Client: Which surface of the target does this nanobody cover?

Consultant: The target is (+)-neomenthol dehydrogenase from flowering plants, possibly just one domain of it. The binder covers a largely hydrophobic helical face, the edge of a neighbouring strand and the loop between them. All structures and binding changes discussed here are computed, not measured.

Client: The target sequence is: MSGDKYYGIKHVIEAMLPLLVASSDGRIVNVSSIVGKLRVLNEELRQELDDVENLTEERLDELLGKFLKDFEAGEAEARGWPTVLSAYKVSKTTMNSYSRILAKRHPELRVNCVHPGYVKTDMTLYSGVLTPAEGASNVTKVALLPAGGPTGTFFVMGEEEPFV

The starting nanobody is: QVQLVESGGGLVQPGGSLRLSCAASGFLVEDNIMTWVRQAPGKGPEWIAVIYSLISLQRTDSTKGRFTISRDNAKNTLYLQMTSLKPEDTALYYCAKARWENGIVIIEYRGPGTQVTVSS

A model of the two together, with the target as the first chain:
């Protein structure tokens, strides 16, 4: 499930990328989660994914492929993947890492990740503190950042946060 | 039956704002590639933005970062927030449902559009 969404997203970005790159200030906004922080992964994975200078799309795809294989085999815990909500955590950390790679590869684009906050929805069992409109506003603020603004950045409820 | 119905256009002064809406039926906007396109008189169609799953992509060369796409899954509705409008933004704006096929994004269905006219 999470792997299919990731690859579908990559397909859309790849198809549209030539048009975005031709723009002087194209925007990609990834709606992410606080569980996309690398601290949810073991130390070895955290260090590898945080080394954005050396991380490649090909390596990220390999890691996701290894996770899917280990998860389907029931070996995710034994192989050092997260034990709670592992597919969700791996999906979000992978999307965050992909966004960071894109931002470095395409400095002409603004590529940012946004956690809109805990929104009162069926998914949060209405335990969130934000309305859907407030959550959408947090995403829109990042999409409308001025030219030359931040790229390769993680925003949590409008504030910049580390990826780790 | 797939339907897309745009609204929210109209006459607005330069510098103004509008939020366009696209009410969808017959499919879920959250499960599909959705896009906004505009067509000015005498010009070809110009895509503006795409939203799919957890990402959005926005063109800024002609819009200068003034437009952003969003959606409300509970209302099955797509939005285009437009700010700092200029006369060159005058166009018919329509939303579309698209699919990915063999490396490209193909428009499957579009709405009739909503006219935006920016004039003093």
């Amino acid at each position: 499930m999470s792997g299919d969404k990731y690859y579908g997203i990559k397909h859309v970005i790849e198809a549209m990328l030539p048009l975005l790159v031709a723009s002087s200030d194209g925007r990609i906004v990834n709606v992410s989660s606080i569980v996309g922080k690398l601290r949810v992964l073991n130390e070895e994975l955290r260090q590898e994914l945080d080394d954005v200078e050396n991380l490649t799309e090909e390596r990220l795809d390999e890691l996701l492929g290894k996770f899917l294989k280990d998860f389907e085999a029931g070996e995710a815990e034994a192989r050092g993947w997260p034990t709670v909500l592992s597919a969700y955590k791996v999906s979000k950390t992978t999307m965050n890492s992909y966004s960071r790679i894109l931002a470095k590869r395409h400095p002409e684009l603004r590529v940012n990740c946004v956690h809109p906050g805990y929104v009162k929805t069926d998914m949060t069992l209405y335990s969130g503190v934000l309305t859907p409109a407030e959550g959408a506003s947090n995403v829109t603020k990042v999409a409308l950042l001025p030219a030359g603004g931040p790229t390769g950045t993680f925003f949590v409820m409008g504030e910049e946060e580390p990826f780790v | 039956q797939v339907q897309l119905v745009e609204s929210g256009g109209g006459l607005v002064q330069p510098g103004g704002s509008l939020r366009l809406s696209c009410a969808a039926s017959g499919f879920l906007v959250e499960d599909n590639i959705m896009t906004w396109v505009r067509q000015a008189p005498g010009k070809g169609p110009e895509w503006i933005a795409v939203i799919y799953s957890l990402i959005s992509l926005q063109r800024t060369d002609s819009t200068k970062g003034r437009f952003t796409i969003s959606r409300d899954n509970a209302k099955n509705t797509l939005y285009l927030q437009m700010t700092s409008l200029k006369p060159e933004d005058t166009a018919l704006y329509y939303c579309a449902k698209a699919r990915w096929e063999n490396g490209i994004v193909i428009i499957e269905y579009r709405g009739p559009g909503t006219q935006v006219t920016v004039s003093s």

How do they fit together?

Consultant: Numbering runs sequentially along each chain, without an antibody scheme. In the binder's CDR2, Leu54, Ser56 and Gln58 form backbone hydrogen bonds with target Val31, Val29 and Arg27, like an added strand. Binder Trp47, Val50 and Leu57 gather around target Met16, while Trp100 in CDR3 rests against target His11. Each mutant is compared with the parent, meaning the best design so far.

Client: What happens with glutamine in place of Ser56 and tyrosine in place of Gln58?

Consultant: This mutant ranks far lower. Both positions pair with the target strand in the parent, but the mutant cannot be placed reliably, and neither mutation can be blamed separately.

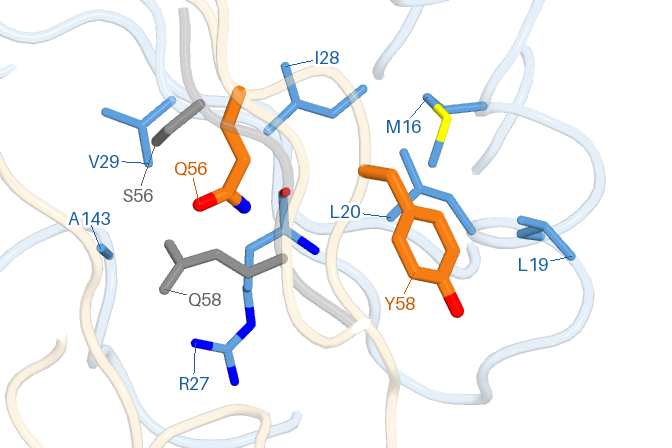
Gln56 and Tyr58 overlaid on the parent's pose near target Arg27 and Val29, with old side chains gray, new ones orange and target residues blue. The close-ups each come from a single predicted structure, whose polar contacts are dashed; some don't hold up in repeat predictions, and the text doesn't count them.

Client: And tryptophan in place of Leu57?

Consultant: It is predicted to impair binding severely. Leucine nestles among target Ile13, Met16, Leu20 and Ile28, whereas the mutant has no dependable pose. The double ring may be too bulky for that hydrophobic pocket.

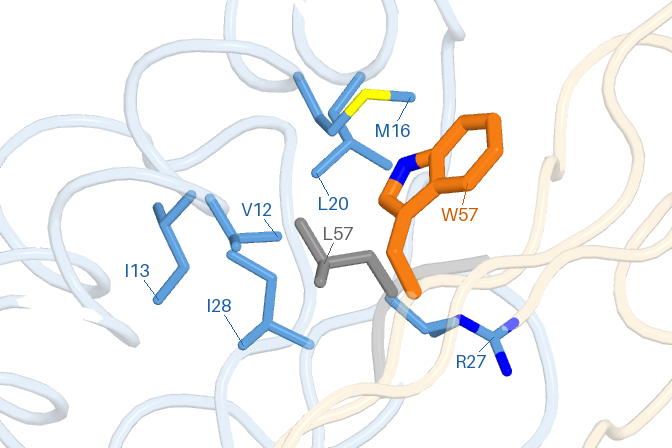
Trp57 overlaid on the parent's pose beside target Ile13, Met16 and Leu20.

Client: What about glutamine in place of Tyr52?

Consultant: By the model, it is much less likely to bind. This CDR2 tyrosine covers target Gly8, Ile9 and Val12. Glutamine's contacts are uncertain, but a flexible polar chain probably replaces that flat ring poorly.

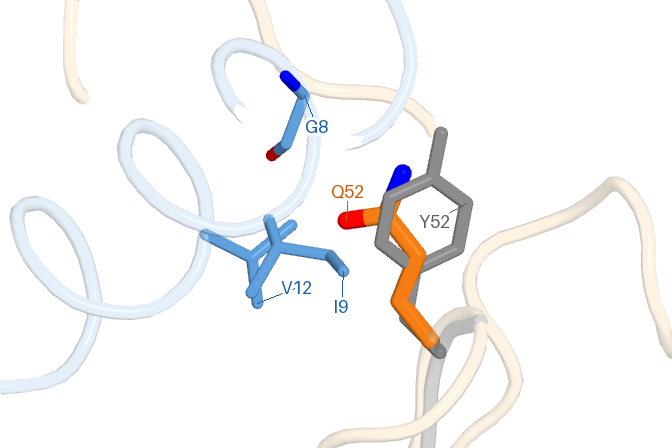
Glutamine in place of Tyr52, with target Gly8, Ile9 and Val12.

Client: Suppose tryptophan in place of Leu57 comes with tyrosine in place of Trp100?

Consultant: The pair ranks far lower. The old residues touch the pocket and target His11 respectively, and the new ones cannot be located with confidence. Trp57 alone is already very unfavourable, so this says little about Tyr100.

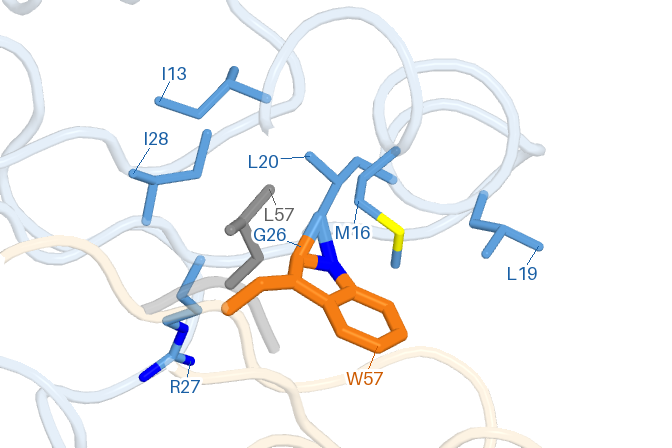
Tryptophan in place of Leu57, with target Ile13, Met16, Leu20 and Ile28.

Client: How does isoleucine in place of Gly103 fare?

Consultant: It is expected to reduce affinity sharply. This CDR3 glycine only grazes target Ala15, and the mutant lacks a trustworthy pose, so contacts don't explain it. Perhaps the loop needs glycine's flexibility or small size.

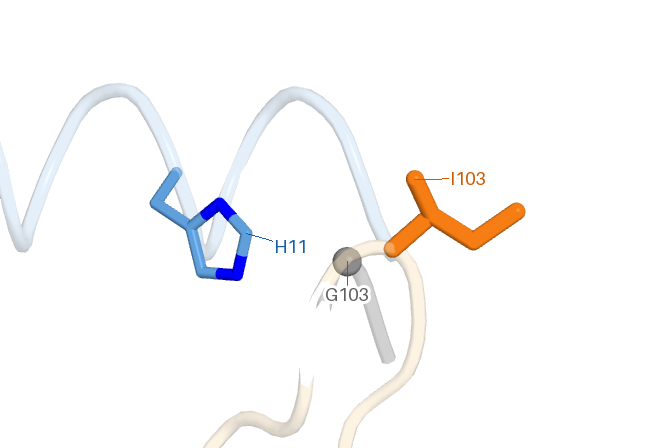
Isoleucine in place of Gly103, with target His11.

Client: And valine in place of Tyr52?

Consultant: That is predicted to be very harmful, with no clear binding arrangement. Valine is hydrophobic, but probably too short to cover target Gly8, Ile9 and Val12. Together with glutamine, it suggests the ring matters.

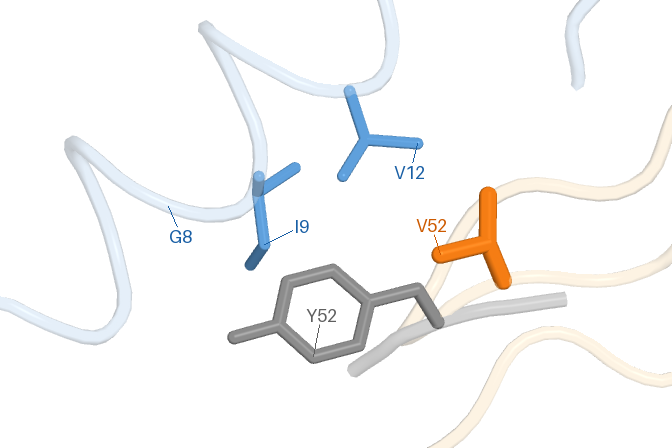
Valine in place of Tyr52, with target Gly8, Ile9 and Val12.

Client: What of threonine in place of Ile33, plus isoleucine in place of Leu57?

Consultant: This ranks far lower, and its placement is uncertain. In the parent, Ile33 of CDR1 touches target Val12 and Leu57 occupies the pocket. Added polarity at 33 or altered branching at 57 could be responsible.

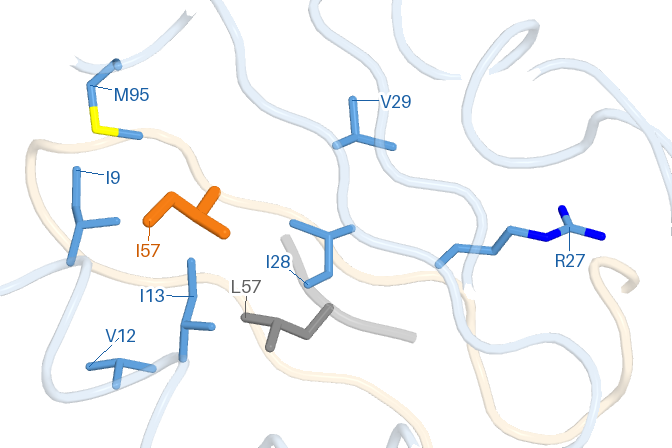
Ile57 overlaid on the parent's pose near target Val12, Ile13 and Ile28.

Client: How about glutamate in place of Ser56 with tyrosine in place of Gln58?

Consultant: Together they are predicted to impair binding greatly. Without a reliable pose, the fate of the backbone bonds to target Val29 and Arg27 is unknown. Tyr58 is a suspect shared with the earlier pair, but is never examined alone.

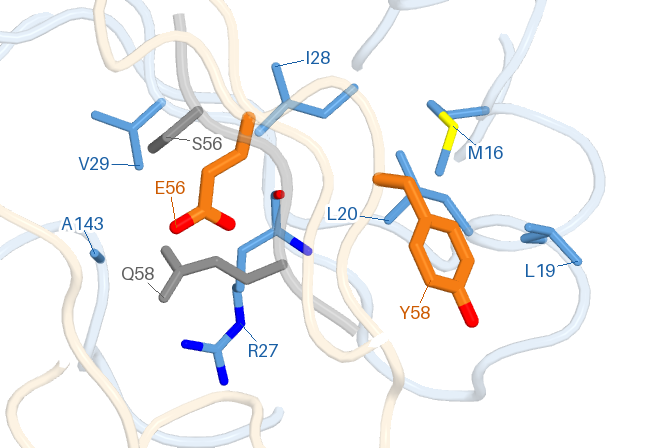
Glu56 and Tyr58 overlaid on the parent's pose near target Arg27 and Val29.

Client: And serine in place of Leu57?

Consultant: The model makes it far less likely to bind and settles on no convincing complex. A small polar group presumably leaves unfilled the space leucine takes among target Ile13, Met16, Leu20 and Ile28. The starting design remains the parent.

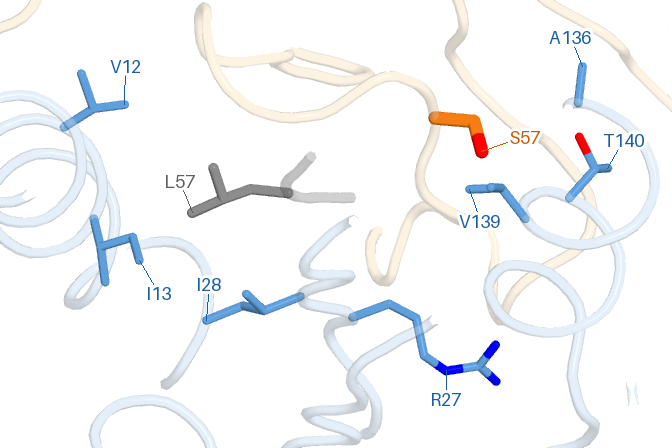
Ser57 overlaid on the parent's pose near target Val12, Ile13 and Ile28.

Client: What does aspartate in place of Leu54 do?

Consultant: It is predicted to improve binding. Aspartate keeps the backbone bond to target Val31, presses against that residue and adds a salt bridge to target Lys92. The charge pairing plausibly explains the gain, although binder Leu57 loses touch with target Ile28. This mutant becomes the parent.

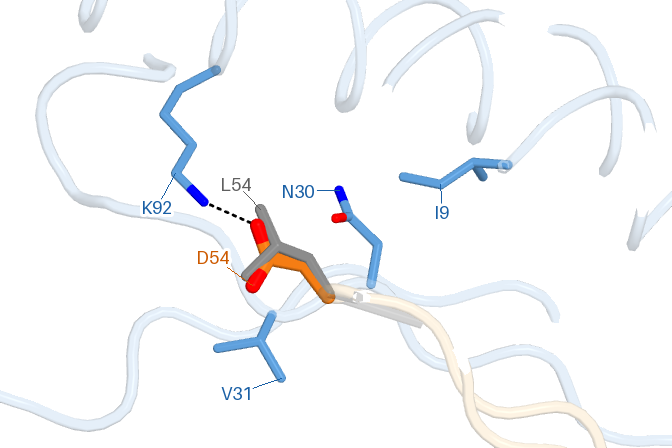
Aspartate in place of Leu54, with target Val31 and Lys92.

Client: And isoleucine in place of Gln58?

Consultant: It ranks far higher and is carried forward. Both residues bond to the backbone of target Arg27 and lie against it, so the contacts don't explain the gain. Isoleucine's preference for strands may steady the pairing.

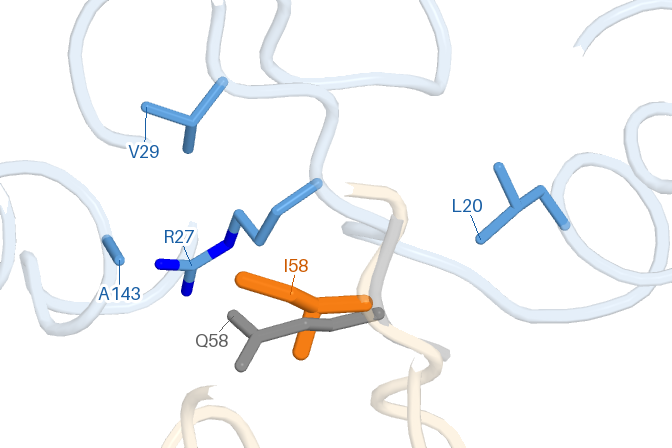
Isoleucine in place of Gln58, with target Arg27, Val29 and Ala143.

Client: On this parent, what about tryptophan in place of Leu57?

Consultant: Again it is expected to reduce affinity greatly. Leucine's contacts with target Ile13, Met16 and Leu20 give way to an unresolved pose, suggesting tryptophan is still too large.

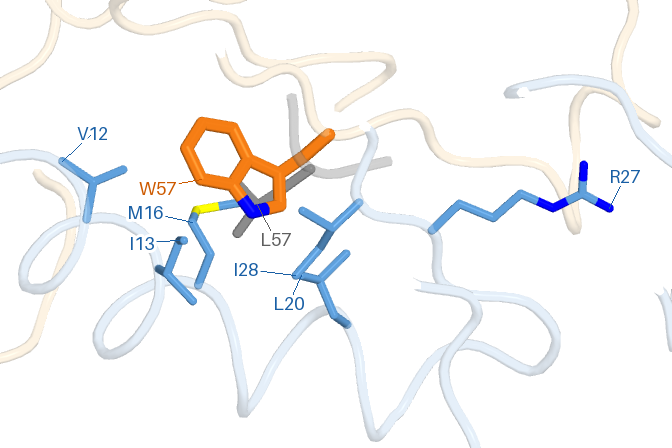
Tryptophan in place of Leu57, with target Ile13, Met16 and Leu20.

Client: And isoleucine in place of Ser56 with phenylalanine in place of Leu57?

Consultant: The pair is predicted to be helpful, and both join the parent. Phe57 retains leucine's contacts and also reaches target Val12 and Ile28, while Ile56 keeps the backbone bond to target Val29. Elsewhere, binder Ile58 gains target Ala143 and binder Trp100 gains target Val12, though contacts with target Ile9 and Gly26 are lost. A single ring may fill the pocket without crowding it, but the credit cannot be divided between the mutations.

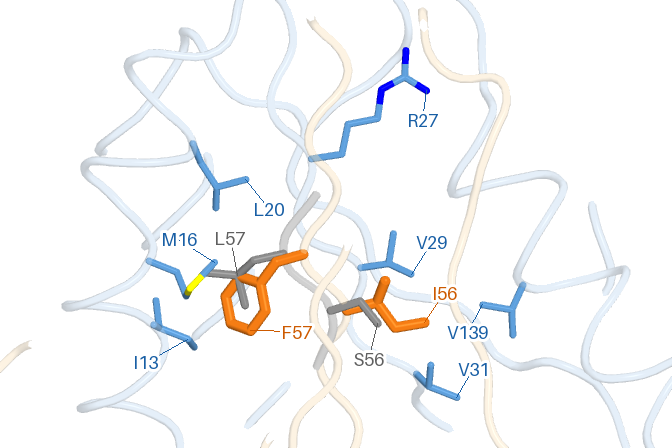
Ile56 and Phe57 in place of serine and leucine, with target Ile13, Met16, Leu20 and Val29.

Client: What about glutamine in place of Asp31?

Consultant: It is predicted to be harmless but no better, so the parent stands. This CDR1 aspartate only brushes target Lys5, and glutamine makes no lasting contact, as befits a peripheral position.

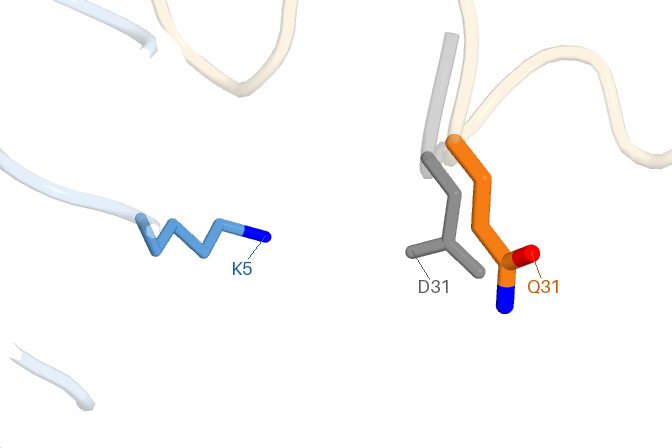
Glutamine in place of Asp31, with target Lys5.

Client: And alanine in place of Val105?

Consultant: That ranks lower, so valine stays. This CDR3 valine lightly touches target Ala15 and Met16, while alanine holds no contact. Binder Trp100 also loses its hydrogen bond to target His11 and its contact with Val12, so valine may help position the loop.

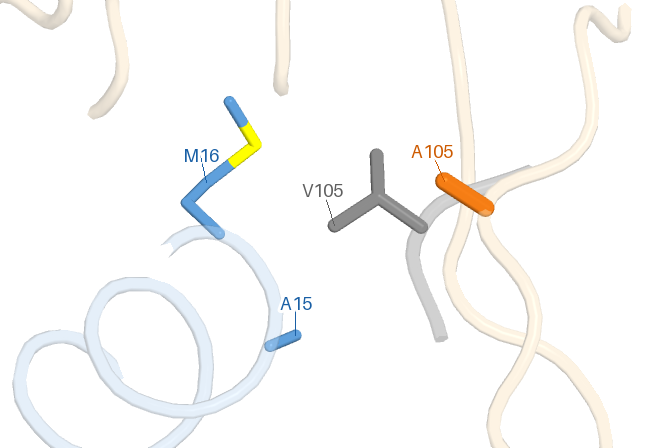
Alanine in place of Val105, with target Ala15 and Met16.

Client: How does phenylalanine in place of Ile56 compare?

Consultant: It ranks about level, and the parent keeps isoleucine. The backbone bond to target Val29 persists, and the ring adds contact with target Val31 and Val139. Extra contact evidently need not raise predicted affinity.

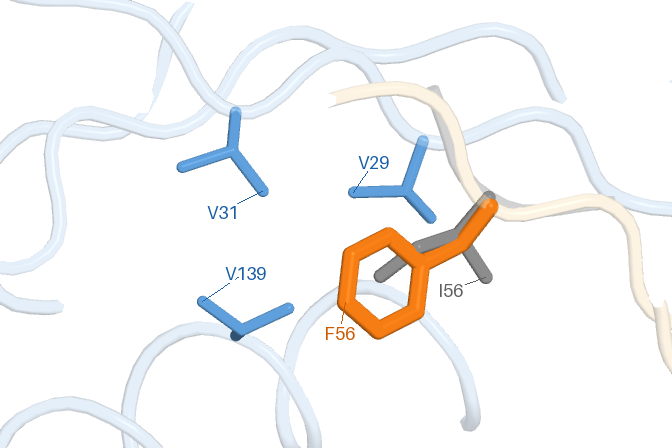
Phenylalanine in place of Ile56, with target Val29, Val31 and Val139.

Client: What about valine in place of Ile33 and aspartate in place of Ile58?

Consultant: They are predicted to impair binding severely and are dropped. Val33 still touches target Val12. Asp58 keeps the backbone bond to target Arg27 but loses isoleucine's packing against Arg27 and Ala143, and binder Trp100 loses its hydrogen bond to target His11. No salt bridge appears despite the nearby arginine. Position 58 seems the likelier cause, though it isn't isolated.

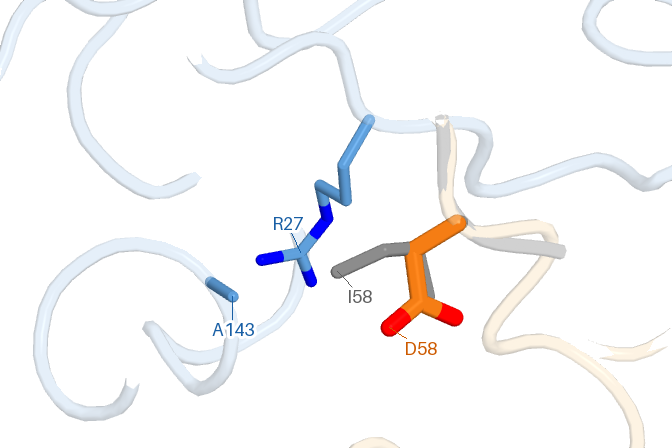
Aspartate in place of Ile58, with target Arg27 and Ala143.

Client: And valine in place of Trp100?

Consultant: It is expected to enhance affinity and is kept. Valine gives up the hydrogen bond to the backbone of target His11, but stays against His11 and Val12 and adds Ala15. Binder Val105 also settles against target Ala15, and binder Ile55 regains target Ile9. The smaller side chain may let CDR3 sit more snugly on the helix.

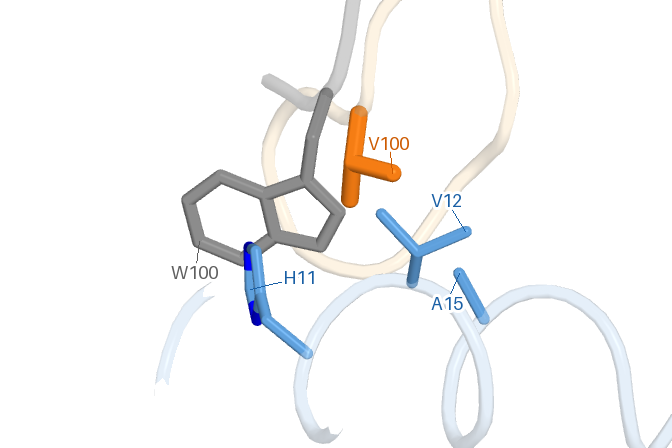
Valine in place of Trp100, with target His11, Val12 and Ala15.

Client: Which design ranks highest overall?

Consultant: The one carrying Asp54, Ile56, Phe57, Ile58 and Val100. It ranks far higher than the start, and its interface is confidently predicted. Its sequence is: QVQLVESGGGLVQPGGSLRLSCAASGFLVEDNIMTWVRQAPGKGPEWIAVIYSDIIFIRTDSTKGRFTISRDNAKNTLYLQMTSLKPEDTALYYCAKARVENGIVIIEYRGPGTQVTVSS

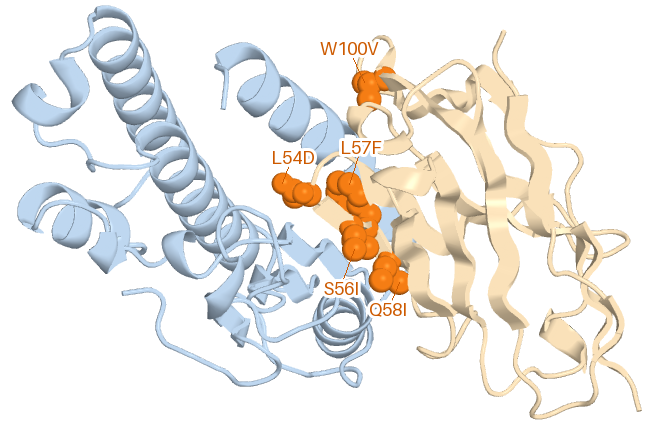
The whole final complex, with the target pale blue, the binder pale orange and side chains that differ from the start as orange spheres.

Client: So what does this target want from a binder?

Consultant: The predictions favor a CDR2 that pairs with the target strand through binder positions 54, 56 and 58. They prefer aspartate at 54, within reach of target Lys92, and hydrophobic isoleucine at 58, while 56 accepts isoleucine or phenylalanine. Against the helix, they favor leucine or phenylalanine at 57, tyrosine at 52 and compact valines at 100 and 105, with glycine retained at 103. Framework Trp47 and Thr60 also contact the target, though no mutant tests them.

They argue against tryptophan or serine at 57, glutamine or valine at 52, isoleucine at 103 and alanine at 105. Tyrosine and aspartate at 58 also look best avoided, though that evidence comes only from paired mutations.